Researcher: The target is a MoaD/ThiS family protein from a Bacillota bacterium, and the binder is a nanobody.

Target sequence: MRVRFFFFLKEAAGTDEVLIPAGSAPCLRALVQVLQDRFGERLARQIVTEDGEIRRDINILVNGRNVQFLEGADTKLDDDDTISFLSPVAGG

Starting nanobody: QVQLQESGGGLVQAGGSLRLSCAVSGITFSLYWMYWYRQAPGKQRELVAIIADDGEIMYADSAKGRFTISRDNTKNTVYLQMDNLKPEDTAVYYCNAERGGVDYWGQGTQVTVSS

The two are predicted to dock like this:
């Protein structure tokens, strides 16, 4: 699956894109854990709270569809999906 | 009272153009990120375009090269110029204003593209 980082999250990840191996993340919750393990605390602080919940001030899209309109962290992912993580600039 | 009011939708022939507007009141518009989403009948709402408070823009793949998002902070309005329209662009188009995890939605405007 393809993961894209936009705006401030590009800096936190050190890249604008990464490929995640097939079968690594069956849902968004699992993908977030894979990304934390790969990119460490710089990215994790921008995506999850101290309690491990996905932060409310970022947007996550699965094939252009915001997960707030899907199943949130339990949204199922396919190996050919594109997942986009968006964190606004300090403006907002 | 926060209000987002979309306008500019309608019926258009394939290959035609429409310009959507979303007039915003009740917030400090210049501080908000503005989004256009669309939803066809029986489908999930999908992103079309984003314009950040500083003017940075992102387009969904379906919109690249055909749609243009812009904002006018003096009129508290975000726009979506839609060119070379196709029947698959038929949907209700929604504007969305977001800051810090709090968001506001318009009621939507219908766009219908006939073949």
């Amino acid at each position: 699956m393809r993961v894209r980082f936009f705006f401030f999250l590009k800096e936190a990840a050190g890249t604008d894109e990464v490929l995640i191996p097939a079968g690594s993340a069956p849902c968004l919750r699992a993908l977030v854990q894979v990304l934390q393990d790969r990119f460490g605390e710089r990215l994790a602080r921008q995506i999850v709270t101290e309690d491990g919940e996905i932060r409310r001030d970022i947007n996550i899209l699965v094939n252009g569809r915001n997960v707030q309109f899907l199943e949130g962290a339990d949204t199922k992912l396919d190996d050919d999906d594109t997942i986009s993580f968006l964190s606004p600039v300090a403006g907002g | 009272q926060v209000q987002l009011q979309e306008s500019g939708g309608g019926l258009v022939q394939a290959g035609g153009s429409l310009r959507l507007s979303c007039a915003v009141s009740g917030i400090t518009f210049s501080l908000y990120w503005m989004y256009w989403y669309r939803q066809a009948p029986g489908k999930q709402r999908e992103l079309v375009a984003i314009i950040a408070d500083d003017g940075e823009i992102m387009y969904a793949d379906s919109a690249k090269g055909r749609f243009t998002i812009s904002r006018d902070n003096t009129k508290n309005t975000v726009y979506l110029q839609m060119d070379n329209l196709k029947p698959e662009d038929t949907a209700v188009y929604y504007c969305n204003a977001e800051r810090g995890g709090v968001d506001y939605w318009g009621q939507g405007t219908q766009v219908t593209v006939s073949s």

Where is the site?

Modeller: It combines the target's hydrophobic Phe6, Phe7, Leu86 and Pro88 with polar Arg56, Asp57 and Asn59. The nanobody's framework covers a further stretch, from target Leu61 to Leu70. Numbering is sequential along each chain and follows no antibody scheme. All structures and binding effects here are computed, and only experiments could confirm them.

Researcher: Is binding impaired by Trp33Asn, in the nanobody's CDR1?

Modeller: Yes, it is predicted to be. Trp33 lies against target Phe7, Ser87, Pro88 and Val89, a mostly nonpolar patch that a small amide probably cannot cover. The mutant has no reliable pose, and Trp33 stays.

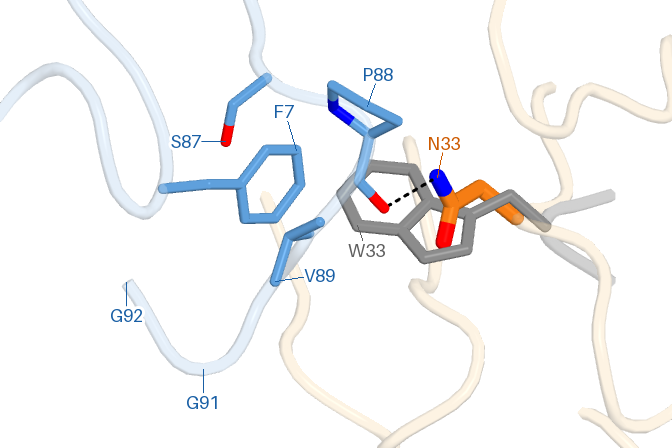
Trp33Asn near target Phe7, Ser87, Pro88 and Val89, with the old side chain gray, the new one orange and target residues blue. The close-ups each come from a single predicted structure, whose polar contacts are dashed; the text follows the consensus of the predictions, so the two can differ.

Researcher: True or false: the CDR3 mutant Glu98Thr and the working design bind about equally.

Modeller: False; the mutant is predicted to bind worse. Glu98 hydrogen-bonds to target Asn59. Threonine may be too short to reach it, though the mutant's placement is uncertain. The edit is dropped.

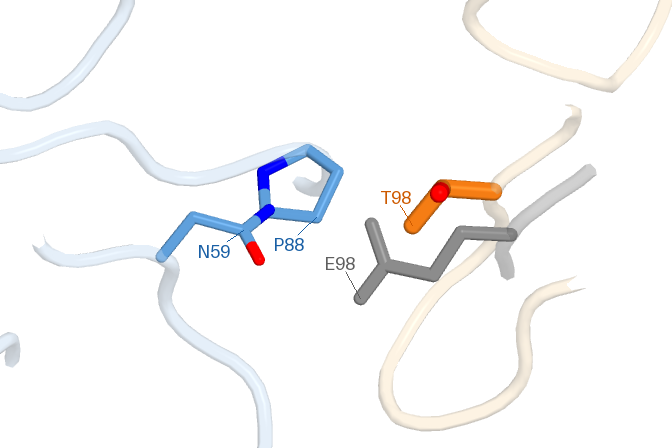
Glu98Thr beside target Asn59 and Pro88.

Researcher: How would Trp33Phe, together with Glu56Arg in CDR2, change engagement with the target?

Modeller: The pair weakens predicted engagement and is set aside. Both original residues touch target Phe7. One edit shrinks an aromatic ring and the other reverses a charge, but no dependable structure emerges and neither can be blamed alone.

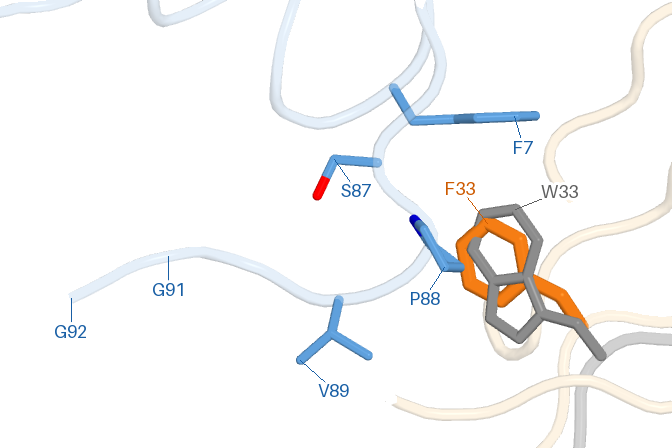
Trp33Phe among target Phe7, Ser87, Pro88 and Val89.

Researcher: What is Met58Phe, in CDR2, likely to do to binding?

Modeller: It is expected to diminish it. Met58 rests on target Phe6 and Phe7, where a flexible chain may fit better than a rigid ring. The new contacts are unresolved, and methionine remains.

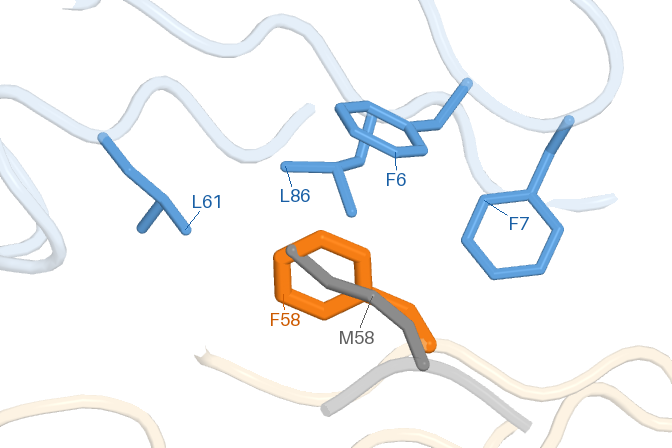
Met58Phe with target Phe6, Phe7, Leu61 and Leu86.

Researcher: What is the net effect of Gly101Thr, in CDR3?

Modeller: A net gain in predicted binding. Glycine only grazes target Arg56 and Asp57, whereas threonine settles against both. A small polar side chain plausibly adds contact while suiting this charged loop. Thr101 joins the working design.

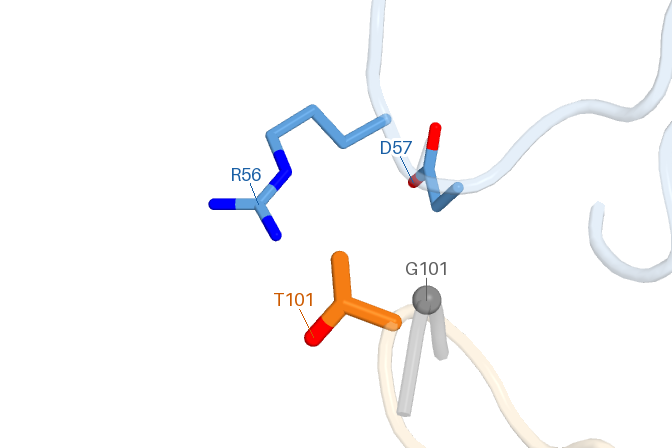
Gly101Thr next to target Arg56 and Asp57.

Researcher: Is the binder improved by Glu98Gln with Gly100Arg, both in CDR3?

Modeller: It appears so in the predictions, and both are kept. Gln98 retains glutamate's length and its hydrogen bond to target Asn59. Gly100 only brushes target Arg56 and Asp57, while Arg100 reaches the target's terminal Gly92 and hydrogen-bonds to its backbone. Either that contact or the removal of a negative charge could explain the gain.

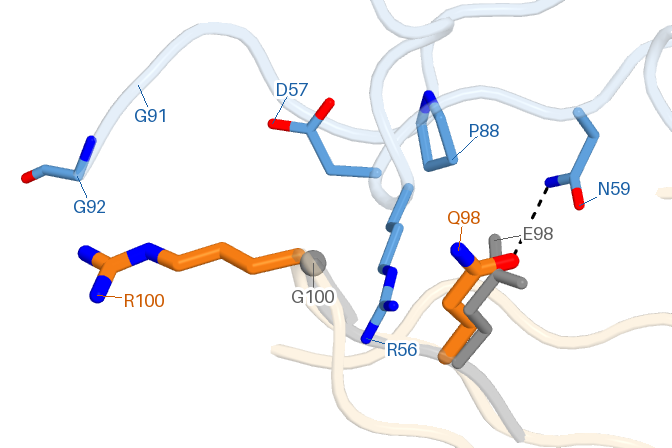
Glu98Gln and Gly100Arg with target Arg56, Asp57, Asn59 and Gly92.

Researcher: Is binding impaired by Ile50Thr, in CDR2?

Modeller: No, predicted binding is about the same. Ile50 contacts target Phe7 and Leu86, and the smaller threonine keeps only Phe7, suggesting that the second contact is dispensable here. The working design retains isoleucine.

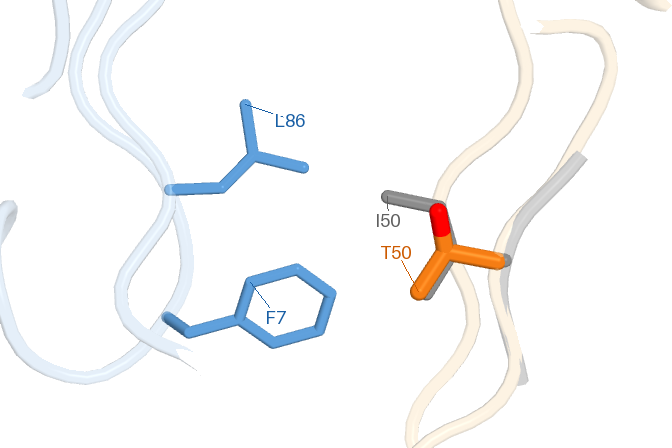
Ile50Thr beside target Phe7 and Leu86.

Researcher: Suppose Ile50Thr comes with Asp53Met in CDR2 and Asp103His in CDR3. True or false: binding stays about equal.

Modeller: False; this mutant is predicted to bind better, and all three edits carry forward. Thr50 again keeps only target Phe7. Met53 skims target Val89, where aspartate has no steady partner, and position 103 shifts its faint contact from target Gln68 to Asn59. Binder Gln98 also gains a hydrogen bond to the backbone of target Asp57. Since Ile50Thr alone is neutral, the benefit probably involves replacing one or both aspartates.

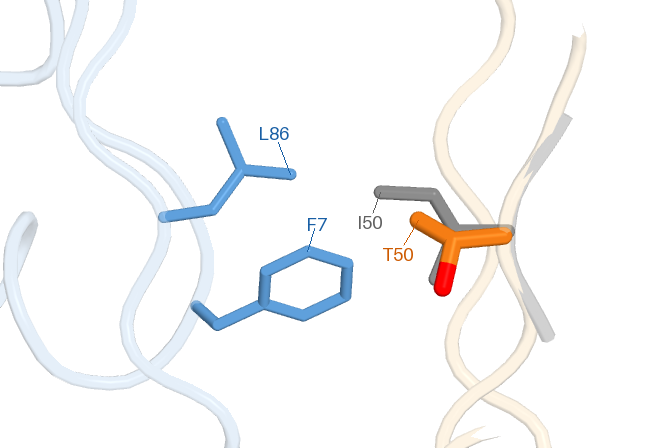
Ile50Thr, one of the three edits, with target Phe7 and Leu86.

Researcher: How would Trp33Asn, Glu56Phe and Met58Phe together change engagement?

Modeller: They greatly weaken modelled engagement and are discarded. All three original residues touch target Phe7, and Glu56 now also forms a salt bridge with target Lys10. The mutant cannot be placed reliably. Two of its edits are already unfavorable singly, so Glu56Phe's share is unknown.

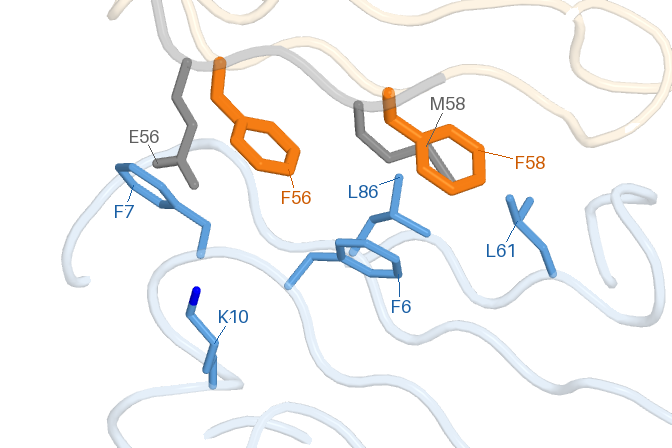
Met58Phe and Glu56Phe near target Phe6, Phe7 and Lys10.

Researcher: What are Tyr35Lys, in CDR1, and Gln98Tyr likely to do?

Modeller: They are expected to diminish binding sharply, so the pair is rejected. Tyr35 and Gln98 both hydrogen-bond to target Asn59, and Gln98 also holds the backbone of target Asp57. Changing both may disrupt that network, although there is no trustworthy pose to show how.

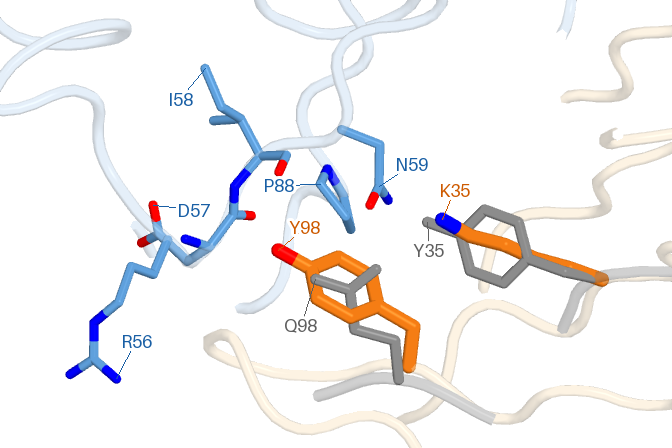
Gln98Tyr and Tyr35Lys laid onto the earlier design's pose, near target Asp57, Asn59 and Pro88.

Researcher: What is the net effect of Tyr35Lys alone?

Modeller: A net gain in computed binding, and Lys35 is adopted. It preserves the hydrogen bond to target Asn59, while three contacts appear elsewhere: binder Trp33 with target Asn59, binder Ala52 with target Phe7, and binder Met53 with target Pro88. A slimmer, flexible donor may let its neighbors settle closer. This also points to Gln98Tyr as the damaging edit in the previous mutant.

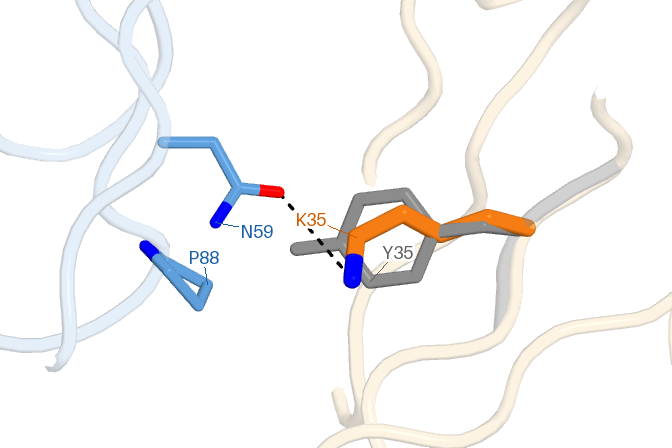
Tyr35Lys beside target Asn59 and Pro88.

Researcher: Is the binder improved by Ile57Pro, in CDR2?

Modeller: It appears not; predicted binding worsens, so Ile57 stays. Both residues make only glancing contact with target Phe7, which does not explain the loss. Proline might distort the backbone between binder Glu56 and Met58.

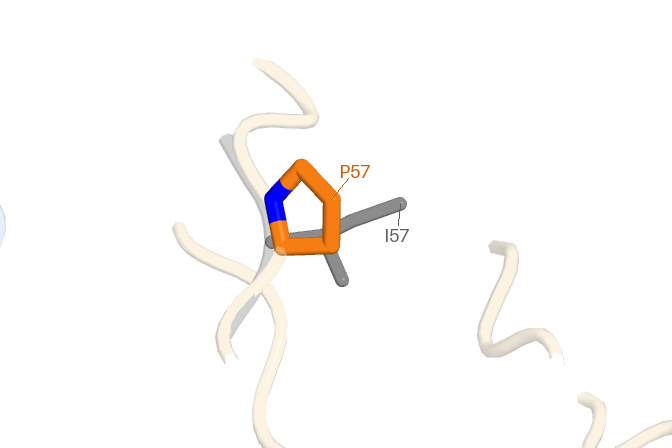
Ile57Pro, with no target residue close enough to be drawn.

Researcher: Is binding impaired by Gln98Ile with Arg100Tyr?

Modeller: Yes, severely in the predictions, and neither is kept. Isoleucine's side chain cannot make Gln98's hydrogen bonds to target Asp57 and Asn59. Arg100 by now only brushes target Arg56 and Asp57, making position 98 the likelier cause, but the edits are not separated and the new geometry is uncertain.

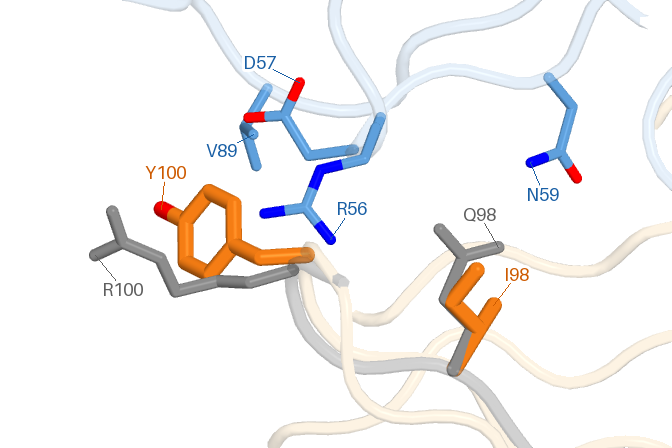
Arg100Tyr and Gln98Ile laid onto the earlier design's pose, near target Arg56, Asp57 and Asn59.

Researcher: True or false: the CDR2 mutant with Ala52Gly and Glu56Phe binds about as well as the working design.

Modeller: False; it is predicted to bind far worse and is dropped. Glycine removes the methyl group resting on target Phe7, and phenylalanine cannot form the salt bridge to target Lys10. Either loss could matter, and no clear binding mode emerges.

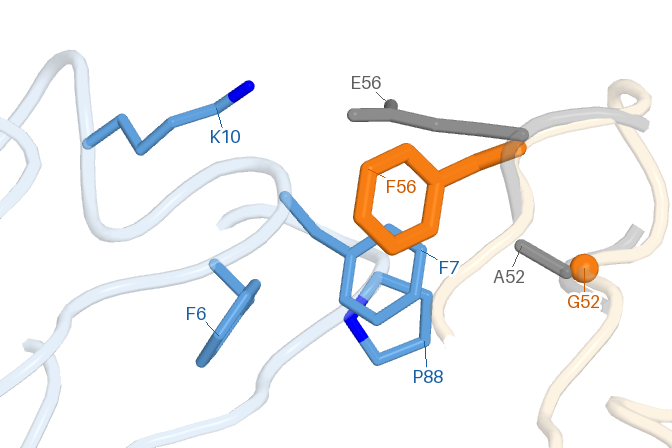
Glu56Phe and Ala52Gly laid onto the earlier design's pose, near target Phe6, Phe7 and Lys10.

Researcher: How would Trp33Lys, Glu56Trp and His103Thr change engagement?

Modeller: They weaken predicted engagement greatly, and none is retained. Trp33 now spans target Phe7, Asn59, Leu86 and Pro88, and Glu56 pairs with target Lys10, while His103 hardly reaches target Asn59 and Gln68. The first two edits therefore seem costlier, though the mutant's own contacts cannot be assigned.

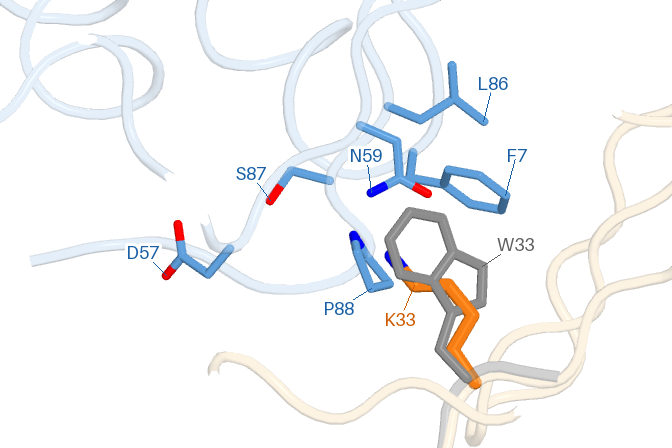
Trp33Lys laid onto the earlier design's pose, among target Phe7, Asn59, Leu86 and Pro88.

Researcher: What are Ala52Asp and Glu56Gln likely to do?

Modeller: They are expected to diminish binding greatly, leaving the working design unchanged. Aspartate would put a charge where alanine meets target Phe7, and glutamine removes the charge that pairs with target Lys10. Both explanations are inferences, as the edits come together and give no settled pose.

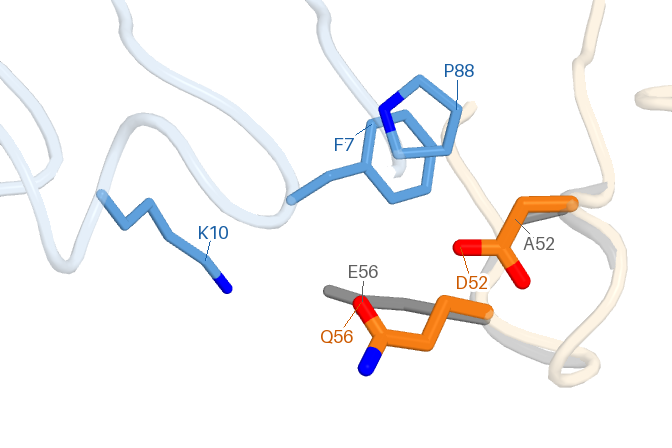
Glu56Gln and Ala52Asp laid onto the earlier design's pose, near target Phe7, Lys10 and Pro88.

Researcher: Which design is best overall?

Modeller: The one carrying Tyr35Lys, Ile50Thr, Asp53Met, Glu98Gln, Gly100Arg, Gly101Thr and Asp103His. It is predicted to bind far better than the starting nanobody, with a confidently modelled interface.

Final sequence: QVQLQESGGGLVQAGGSLRLSCAVSGITFSLYWMKWYRQAPGKQRELVATIAMDGEIMYADSAKGRFTISRDNTKNTVYLQMDNLKPEDTAVYYCNAQRRTVHYWGQGTQVTVSS

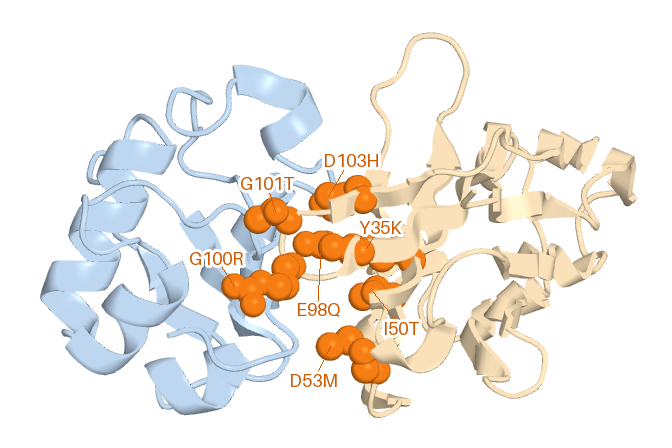
The whole final complex, with the target pale blue, the binder pale orange and side chains that differ from the start as orange spheres.

Researcher: So what does this target want from a binder?

Modeller: Around target Phe7 and Pro88, the predictions favor close nonpolar cover: the binder's broad Trp33, flexible Met58 and small Ala52, with Met53 alongside and either isoleucine or threonine at position 50. They also favor acidic Glu56 opposite target Lys10, although that position only ever changes alongside others.

At target Arg56, Asp57 and Asn59, they favor long hydrogen-bonding side chains, the binder's Lys35 and Gln98, plus compact Thr101.

The framework completes the modelled interface. Binder Tyr37, Arg45 and Trp105 meet target Phe69, binder Gln44 lies against target Arg65 and Leu70, and binder Leu47 pairs its backbone with target Gly64. Target Arg4 forms a salt bridge with binder Asp61 but sits near the like charge of binder Lys64. No edit tests these positions.

The predictions argue against shrinking the binder's Trp33, putting phenylalanine at 58 or proline at 57, placing a short, branched or aromatic residue at 98, and replacing Ala52 and Glu56 together.